# Residue changes at the interface between a minibinder and a RelE/ParE family toxin

The target was a bacterial type II toxin-antitoxin system RelE/ParE family toxin.

Target sequence: MDLPKEARKLIGIDIKSVQYGWPQGMPLVRKLEHQLWEIRVDLGKGIARVIFTLVDCEMVLLHGFIKKSQKTPLVEMDTARRRKGNL

Starting binder: GEEEESYLEVDPENGDLIIRFKGSPVFAKGKLISKEELIAGLKALLADVESLEKSKDPEIARAARKLADKIKLRLKAVEESKKETYSVFVIQ

Predicted starting complex, target first:
């Protein structure tokens, strides 16, 4: 089921702010492991999480999901790892 | 299957980047831009998030205000900096 339009827009704005500020001043970007980072977007009722990697001079957005849990579930990590490996 | 996979796309109505929960990886290329271009981009982004501060959904409005505060801090730092060229990422 798709997110509400305003929530989707907020996620896009937050991602753009990271893209304009990388690597400086982005406290909502967490390093998960080598070559994997996570943008955490506060939506009020939940946290949207977008996992990305850096390849050469490109930021590659690999996977996005919404979970209420505090930890990134292993299934989401595995999806990001698989997509990174297919680059 | 892959019924809840996510993806990113550009909203055709306003050019915003939007996550959808189906799709493929999205590539953003690194680009050098001027200080003036960065300031203009941050101001446009701030205007977009400030419109969301008016949301009837109080949780969206609160989240938008927090993000707007962060963008304002970045904008001020860039405006006060002597750095004239910035590395950013741009969606293709």
């Amino acid at each position: 089921m798709d997110l509400p339009k305003e929530a989707r827009k907020l996620i896009g704005i937050d991602i753009k702010s990271v893209q304009y500020g990388w690597p400086q001043g982005m406290p909502l970007v967490r390093k998960l492991e080598h070559q994997l980072w996570e943008i955490r977007v506060d939506l009020g009722k939940g946290i949207a999480r977008v996992i990305f990697t850096l390849v050469d001079c490109e930021m590659v957005l690999l996977h996005g999901f919404i979970k209420k849990s505090q930890k990134t579930p292993l299934v989401e990590m595995d999806t990001a790892r698989r997509r990174k490996g297919n680059l | 299957g892959e019924e809840e996979e996510s993806y990113l796309e550009v909203d055709p109505e306003n050019g915003d980047l939007i996550i959808r929960f189906k799709g493929s990886p999205v590539f953003a290329k690194g680009k050098l831009i001027s200080k003036e271009e960065l300031i203009a981009g941050l101001k446009a982004l701030l205007a977009d998030v400030e419109s969301l501060e008016k949301s009837k959904d109080p949780e969206i409005a609160r989240a938008a205000r927090k993000l707007a505060d962060k963008i304002k801090l970045r904008l001020k730092a860039v405006e006060e900096s002597k750095k004239e060229t910035y590395s950013v990422f741009v969606i293709q």

Every structure and every change in binding described here was computed by a model; none was measured.

## Strand 4 and an N-terminal loop

The first design carried the edit Phe89Ile, in the binder's strand 4. In the incumbent, here the starting binder, Phe89 paired backbone to backbone with the target's Gln19, and it packed against the target's Gln19, Trp22, Leu54, Glu58 and Met59. I would call Phe89Ile a loser for binding the target, by a large predicted margin, and the incumbent stayed as it was. The model could not place the edited binder with confidence, so no new contacts can be read. Isoleucine is smaller than phenylalanine and not aromatic, which probably suited this patch poorly.

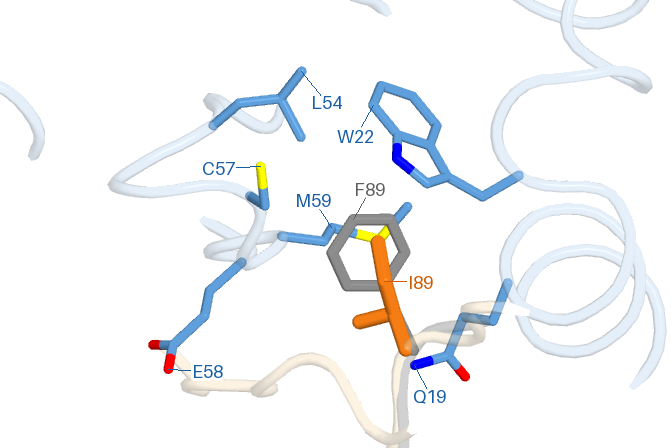
Close-up of Phe89Ile, with the old side chain in gray, the new one in orange and target residues Gln19, Trp22, Leu54, Cys57, Glu58 and Met59 in blue. Dashes in these pictures mark polar contacts in a single prediction; the text counts only contacts that most of the models share.

The next design carried Glu13Tyr, in a binder loop where Glu13 had no steady contact with the target. Versus the incumbent, the Glu13Tyr variant was probably an equally good binder, and it was not carried forward. Tyr13 found no steady contact either. With the target out of reach, swapping a charge for an aromatic ring presumably had little to act on.

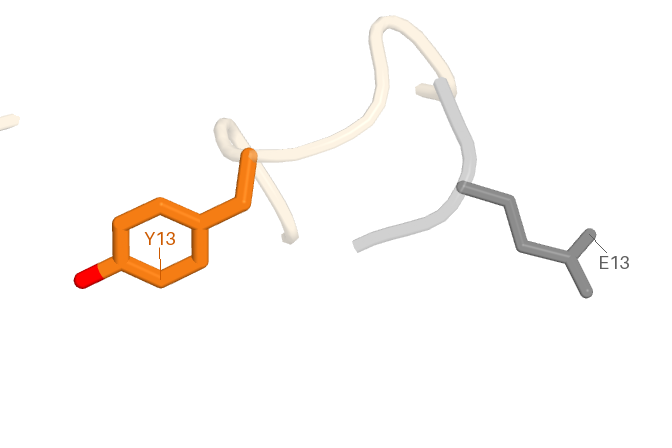
Close-up of Glu13Tyr, with the old binder laid onto the new pose; no target residue is close enough to be drawn.

## Helix 2 and the N-terminal loop

Lys66His changed a residue in the binder's helix 2, where Lys66 formed a salt bridge with the target's Asp42. For this variant, the predicted binding affinity held steady, and the incumbent was kept. His66 made no steady contact, and the nearby Glu59 of the binder lost its hydrogen bond to the backbone of the target's Lys45. Arg62 of the binder also paired with Asp42 in the starting model, so the charge on Lys66 may have been partly redundant.

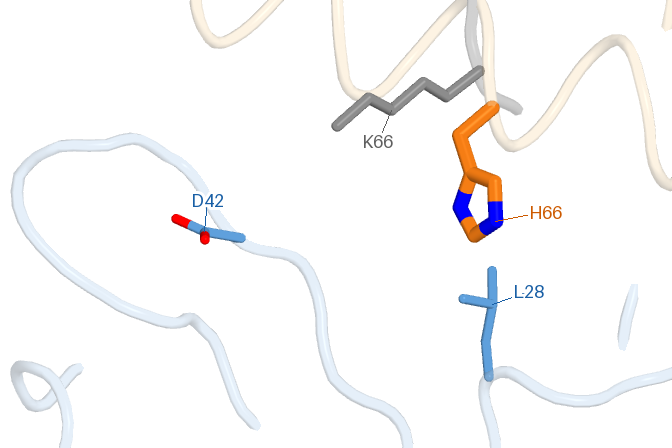
Close-up of Lys66His, with target residues Leu28 and Asp42.

Glu5Lys reversed the charge of a residue in the binder's N-terminal loop, where Glu5 formed a salt bridge with the target's Arg83. The variant, modelled in complex with the target, was seemingly no different as a binder, and the incumbent stood. Lys5 had no steady contact, while Ile60 of the binder now packed on the target's Glu6. The salt bridge to Arg83 apparently contributed little to the prediction.

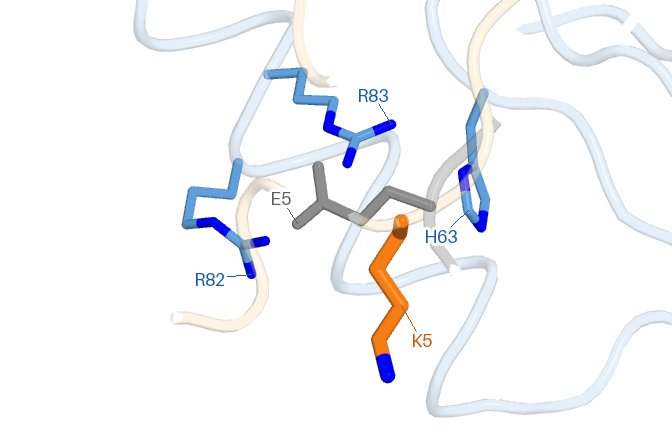
Close-up of Glu5Lys, with target residues His63, Arg82 and Arg83.

Ala63Ser placed a hydroxyl group on helix 2, where Ala63 had packed on the target's Leu43. I would call Ala63Ser a winner for binding the target, as predicted, and it became part of the incumbent. Ser63 formed a hydrogen bond to the backbone of the target's Asp42, and Lys70 of the binder gained packing on the target's Pro27. A small polar side chain probably suited this spot because it could reach the exposed backbone without adding much bulk.

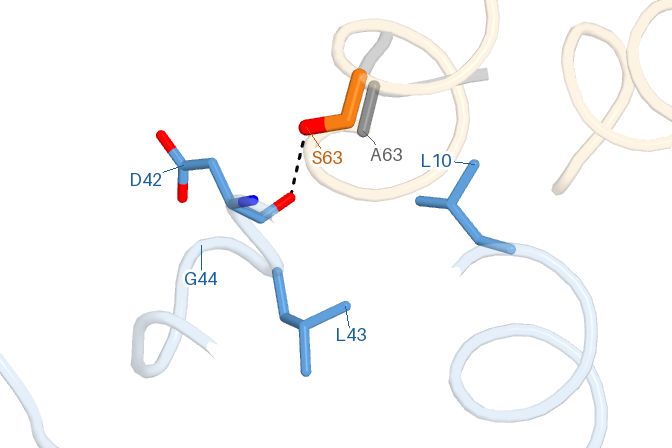
Close-up of Ala63Ser, with target residues Leu10, Asp42, Leu43 and Gly44.

The following design added Arg74Lys, also in helix 2. In the incumbent, Arg74 made only light contact with the target's Tyr20, Gly21 and Gln24. Versus the incumbent, the Arg74Lys variant was probably the weaker binder, and it was dropped. Lys74 kept a slight touch on Gly21 and Gln24 but not on Tyr20, and the backbone of the binder's Phe89 lost a hydrogen bond to the target's Gln19. Lysine keeps the positive charge, so arginine's larger, flatter end group may be what mattered, though contacts this light explain the result only in part.

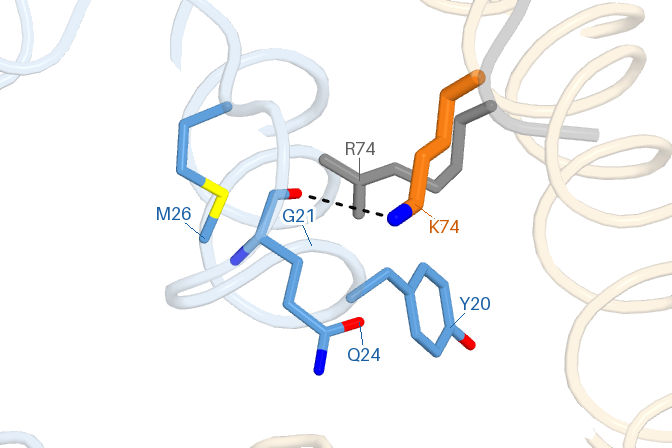
Close-up of Arg74Lys, with target residues Tyr20, Gly21, Gln24 and Met26.

## Strand 3, helix 1 and strand 4

Phe27Arg changed a residue in the binder's strand 3, where Phe27 packed on the target's Val60 and Leu87. For this variant, the predicted binding affinity held steady, so the incumbent did not change. Arg27 still packed on Val60 and formed a salt bridge with the target's Glu58, while the binder's Glu5 gained packing on Arg83. The Phe89 backbone again lost its hydrogen bond to Gln19, this time at no predicted cost. The new charge pairing probably made up for the lost hydrophobic contact.

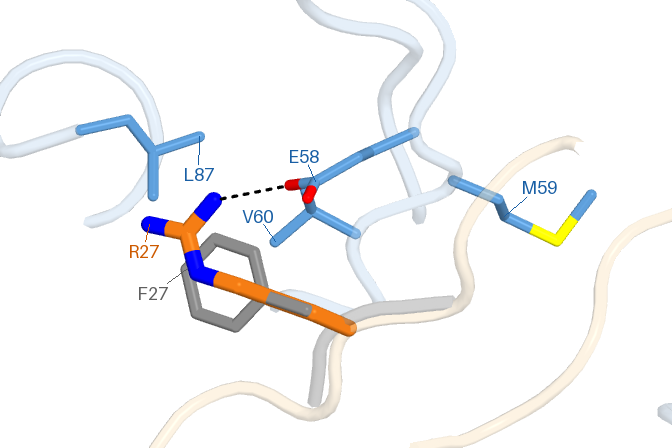
Close-up of Phe27Arg, with target residues Glu58, Met59, Val60 and Leu87.

Leu45Ala shortened a side chain in the binder's helix 1, where Leu45 packed on the target's Ile13, Lys16, Ser17 and Tyr20. The variant, modelled in complex with the target, was seemingly a weaker binder, and the incumbent was retained. Ala45 only grazed Ile13. Elsewhere in the binder, Leu17 gained packing on the target's Gly12 and Lys16, and Phe21 on its Gly64, but these gains evidently did not compensate. The likely reason is the loss of hydrophobic bulk.

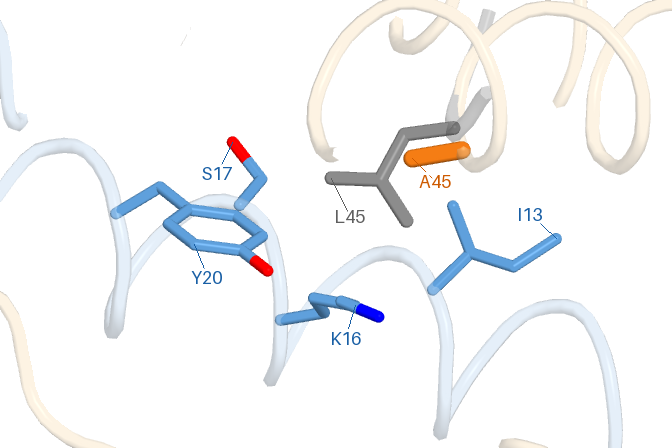
Close-up of Leu45Ala, with target residues Ile13, Lys16, Ser17 and Tyr20.

Phe89Tyr returned to strand 4, where Phe89 still paired with the target's Gln19 and packed on Gln19, Trp22, Leu54, Glu58 and Met59. I would call Phe89Tyr neutral for binding the target, on the model's estimate, and it was not adopted. Tyr89 kept the backbone pairing and all of the packing except that on Trp22. Tyrosine preserves the aromatic ring that isoleucine lacked, which may explain why this edit was tolerated.

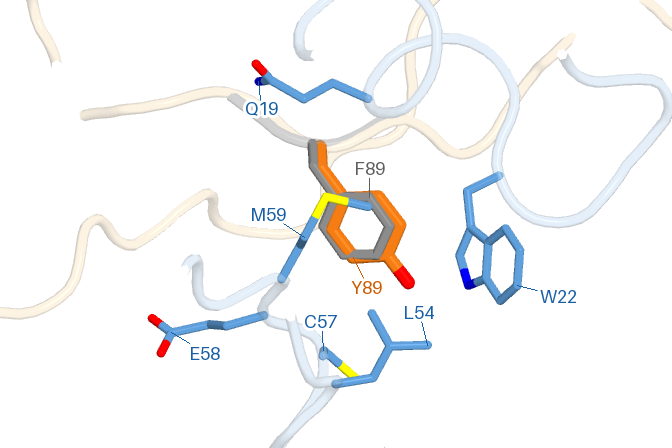
Close-up of Phe89Tyr, with target residues Gln19, Trp22, Leu54, Cys57, Glu58 and Met59.

## Strand 3, its neighbouring loop and helix 2

Ala28Pro altered the middle of strand 3, where Ala28 paired backbone to backbone with the target's Met59. Versus the incumbent, the Ala28Pro variant was probably much the weaker binder, and it went no further. The modelled pose shifted: Pro28 packed on the target's Cys57, the pairing with Met59 passed to the binder's Gln92, and the binder's Val26 lost both its pairing with and its packing on the target's Leu61. Proline has no backbone N–H, so it is generally a poor fit for a paired strand, and that probably applied here.

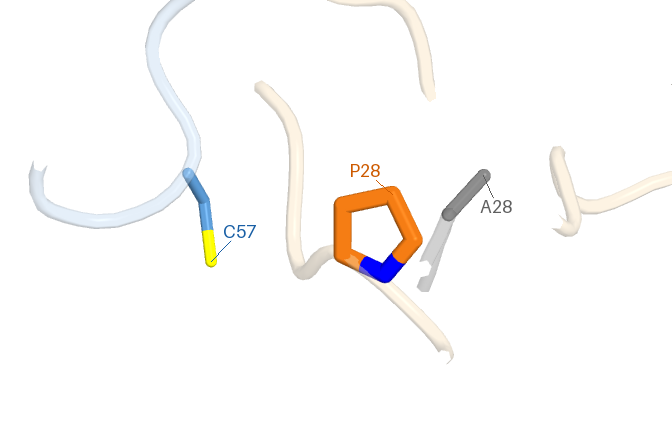
Close-up of Ala28Pro, with the old binder laid onto the new pose and target residue Cys57.

Phe21Pro changed a binder loop residue that had no steady contact with the target in the incumbent. For this variant, the predicted binding affinity held steady, and the incumbent remained in place. Pro21 made no steady contact. Nearby, the binder's Leu17 gained packing on the target's Ile11, Ile19 lost packing on Val50, and the Phe89 backbone lost its hydrogen bond to Gln19. A side chain that was not engaged probably had little to lose.

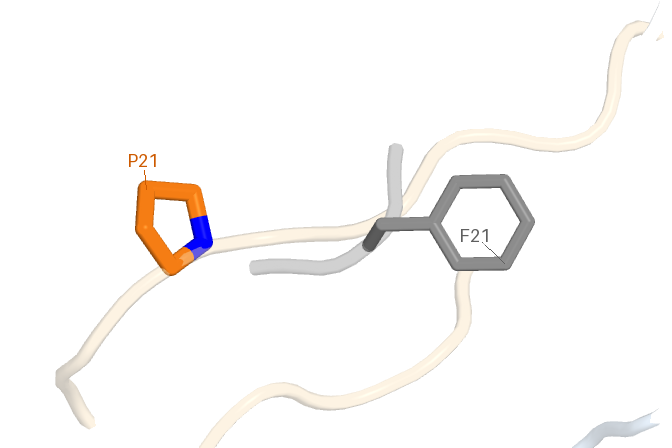
Close-up of Phe21Pro, with the old binder laid onto the new pose; no target residue is close enough to be drawn.

Leu67Phe enlarged a side chain in helix 2, where Leu67 packed on the target's Ile13 and Asp14. The variant, modelled in complex with the target, was seemingly a weaker binder, and the incumbent held. Phe67 touched more of the target, packing on Leu10, Asp14, Leu28 and Val41, and the binder's Ser6 gained a hydrogen bond to Arg83. However, Ile19, Lys70 and Phe89 of the binder lost packing on the target's Val50, Pro27 and Trp22, respectively. The larger ring may have disturbed its surroundings more than its own contacts repaid.

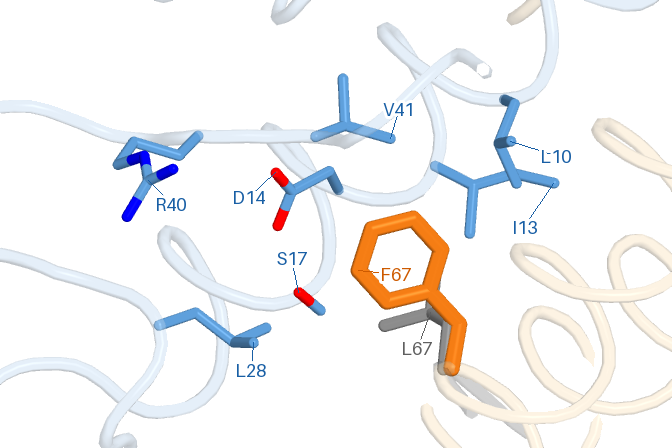
Close-up of Leu67Phe, with target residues Leu10, Ile13, Asp14, Ser17, Leu28, Arg40 and Val41.

Ala28Val revisited strand 3, where Ala28 paired with the backbone of the target's Met59. I would call Ala28Val a loser for binding the target, again by a large predicted margin, and the incumbent was unchanged. The pose shifted, Val28 had no steady contact with the target, and the binder's Ile19 lost its packing on Val50. Valine can normally sit in a strand, so its extra size at this position is the likelier problem.

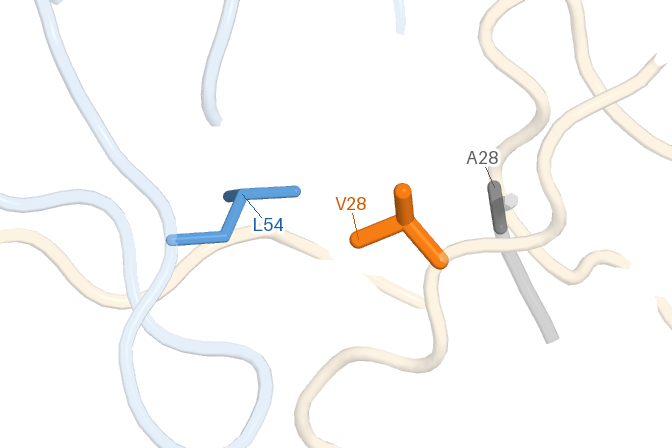
Close-up of Ala28Val, with the old binder laid onto the new pose and target residue Leu54.

Phe27Asp put a negative charge on strand 3, where Phe27 packed on the target's Val60 and Leu87. Versus the incumbent, the Phe27Asp variant was probably far the weaker binder, and it was set aside. The model adopted a different pose, in which Asp27 had no steady contact. Aspartate gives up the hydrophobic contact and, unlike arginine, would be expected to repel the nearby Glu58.

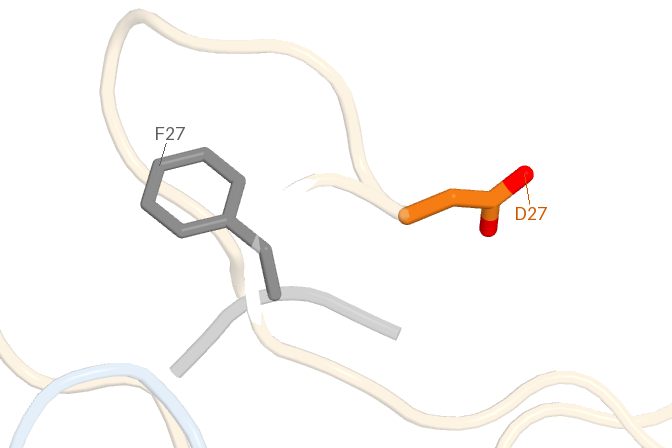
Close-up of Phe27Asp, with the old binder laid onto the new pose; no target residue is close enough to be drawn.

## Helix 1, strand 2, helix 2 and the N-terminal loop

Gly41Ala added a methyl group to helix 1, where Gly41 just brushed the target's Tyr20. For this variant, the predicted binding affinity improved, and the edit joined Ala63Ser in the incumbent. Ala41 packed on Tyr20, while the neighbouring Leu42 of the binder lost its own packing there. The small hydrophobic addition probably suited the face of an aromatic residue.

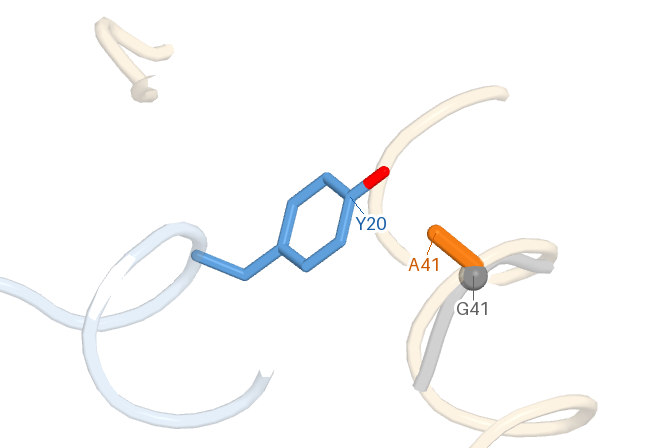
Close-up of Gly41Ala, with target residue Tyr20.

Ile18Leu changed a strand 2 residue that lightly touched the target's Arg8. The variant, modelled in complex with the target, was seemingly no different as a binder, and the incumbent was left alone. Leu18 kept the same light touch, and the binder's Leu17 gained packing on Gly12. The two side chains match in size and polarity, so a small effect is unsurprising.

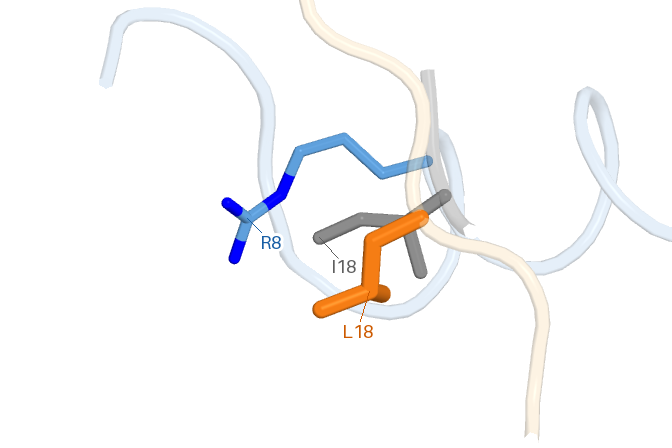
Close-up of Ile18Leu, with target residue Arg8.

Leu67Asn changed the helix 2 residue that packed on the target's Ile13 and Asp14. I would call Leu67Asn neutral for binding the target, as far as the model can tell, and it was not kept. Asn67 exchanged that packing for a hydrogen bond to Asp14. Asparagine is close to leucine in size, and its polar contact probably offset the lost hydrophobic one.

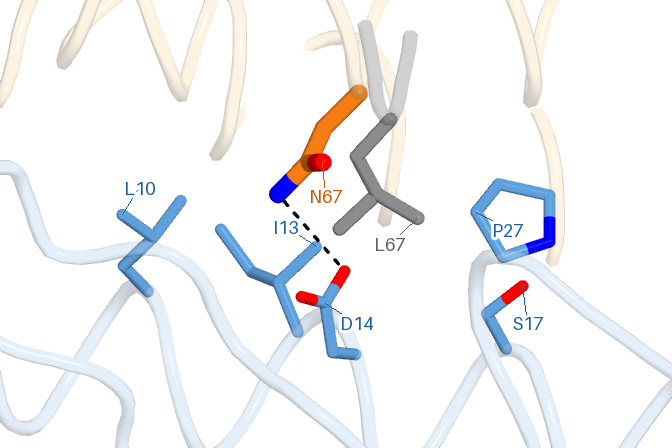
Close-up of Leu67Asn, with target residues Leu10, Ile13, Asp14, Ser17 and Pro27.

Leu38Ile changed a helix 1 residue that packed on the target's Tyr20. Versus the incumbent, the Leu38Ile variant was probably an equally good binder, and it did not replace it. Ile38 touched Tyr20 only lightly. The hydrophobic character was unchanged, which may be enough at this position.

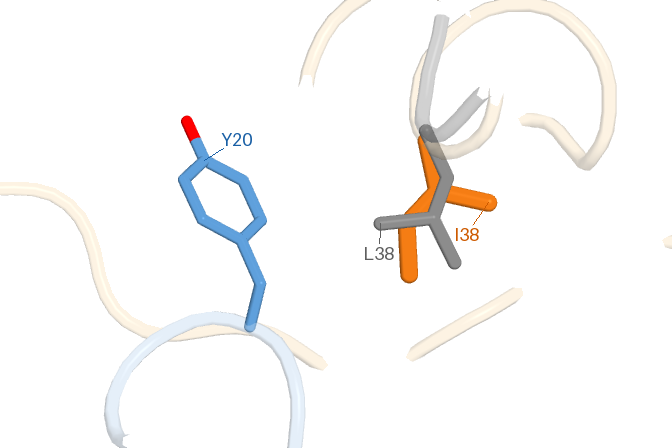
Close-up of Leu38Ile, with target residue Tyr20.

Tyr7Glu changed an N-terminal loop residue that lightly touched the target's Gly64. For this variant, the predicted binding affinity held steady, and the incumbent stayed. Glu7 had no steady contact. So slight a touch was probably worth little to begin with.

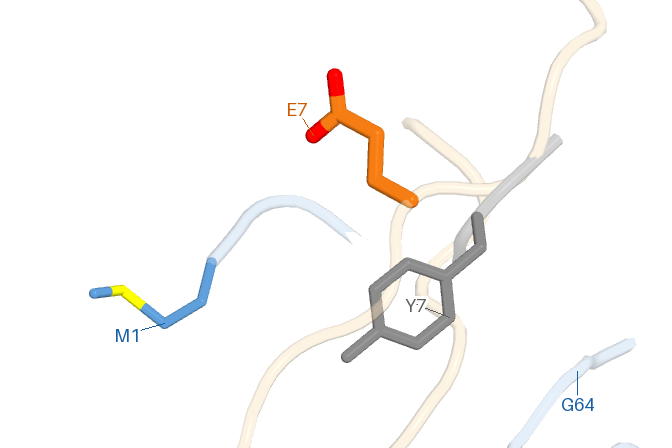
Close-up of Tyr7Glu, with target residues Met1 and Gly64.

## The assembled interface

The best design overall was therefore the starting binder with Ala63Ser + Gly41Ala. It was predicted to bind far better than the start, in a confidently modelled pose. Ser63 kept its hydrogen bond to the backbone of Asp42, and Ala41 its packing on Tyr20.

Final binder: GEEEESYLEVDPENGDLIIRFKGSPVFAKGKLISKEELIAALKALLADVESLEKSKDPEIARSARKLADKIKLRLKAVEESKKETYSVFVIQ

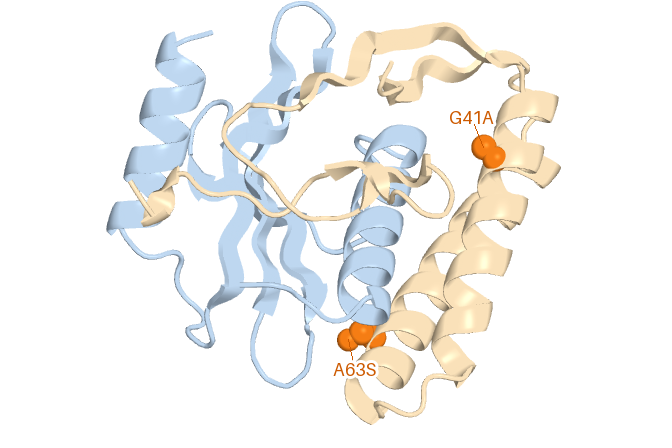
The whole final complex, with the target in pale blue, the binder in pale orange and the side chains that differ from the start as orange spheres.

## What this target wants from a binder

The predictions favor a binder strand that pairs with the target's backbone from Cys57 to Leu61. Position 28, at its centre, should stay small: both proline and valine there were predicted to be very costly. Position 27 can be hydrophobic or positively charged, beside Val60 and Glu58, but not negatively charged. Position 89, which pairs with Gln19, calls for an aromatic side chain; phenylalanine and tyrosine scored alike in the predictions, whereas isoleucine did not hold up.

On helix 1, the predictions favor a large hydrophobic residue at position 45, against Ile13, Lys16 and Ser17, and a small one, alanine, at position 41 against Tyr20. Leucine and isoleucine appear interchangeable at position 38.

On helix 2, a small polar serine at position 63 is favored for reaching the backbone of Asp42. Position 67 accepts leucine or asparagine but not the bulkier phenylalanine, and position 74 prefers arginine to lysine, for reasons the contacts only partly show.

Positions 5, 7, 13, 18, 21 and 66 each tolerated the one edit tried there, including edits that removed a salt bridge. Whether they would tolerate several such edits at once was not tested. The main things to avoid are disrupting the paired strand, placing negative charge near Glu58, trimming the hydrophobic contact at position 45 and crowding position 67.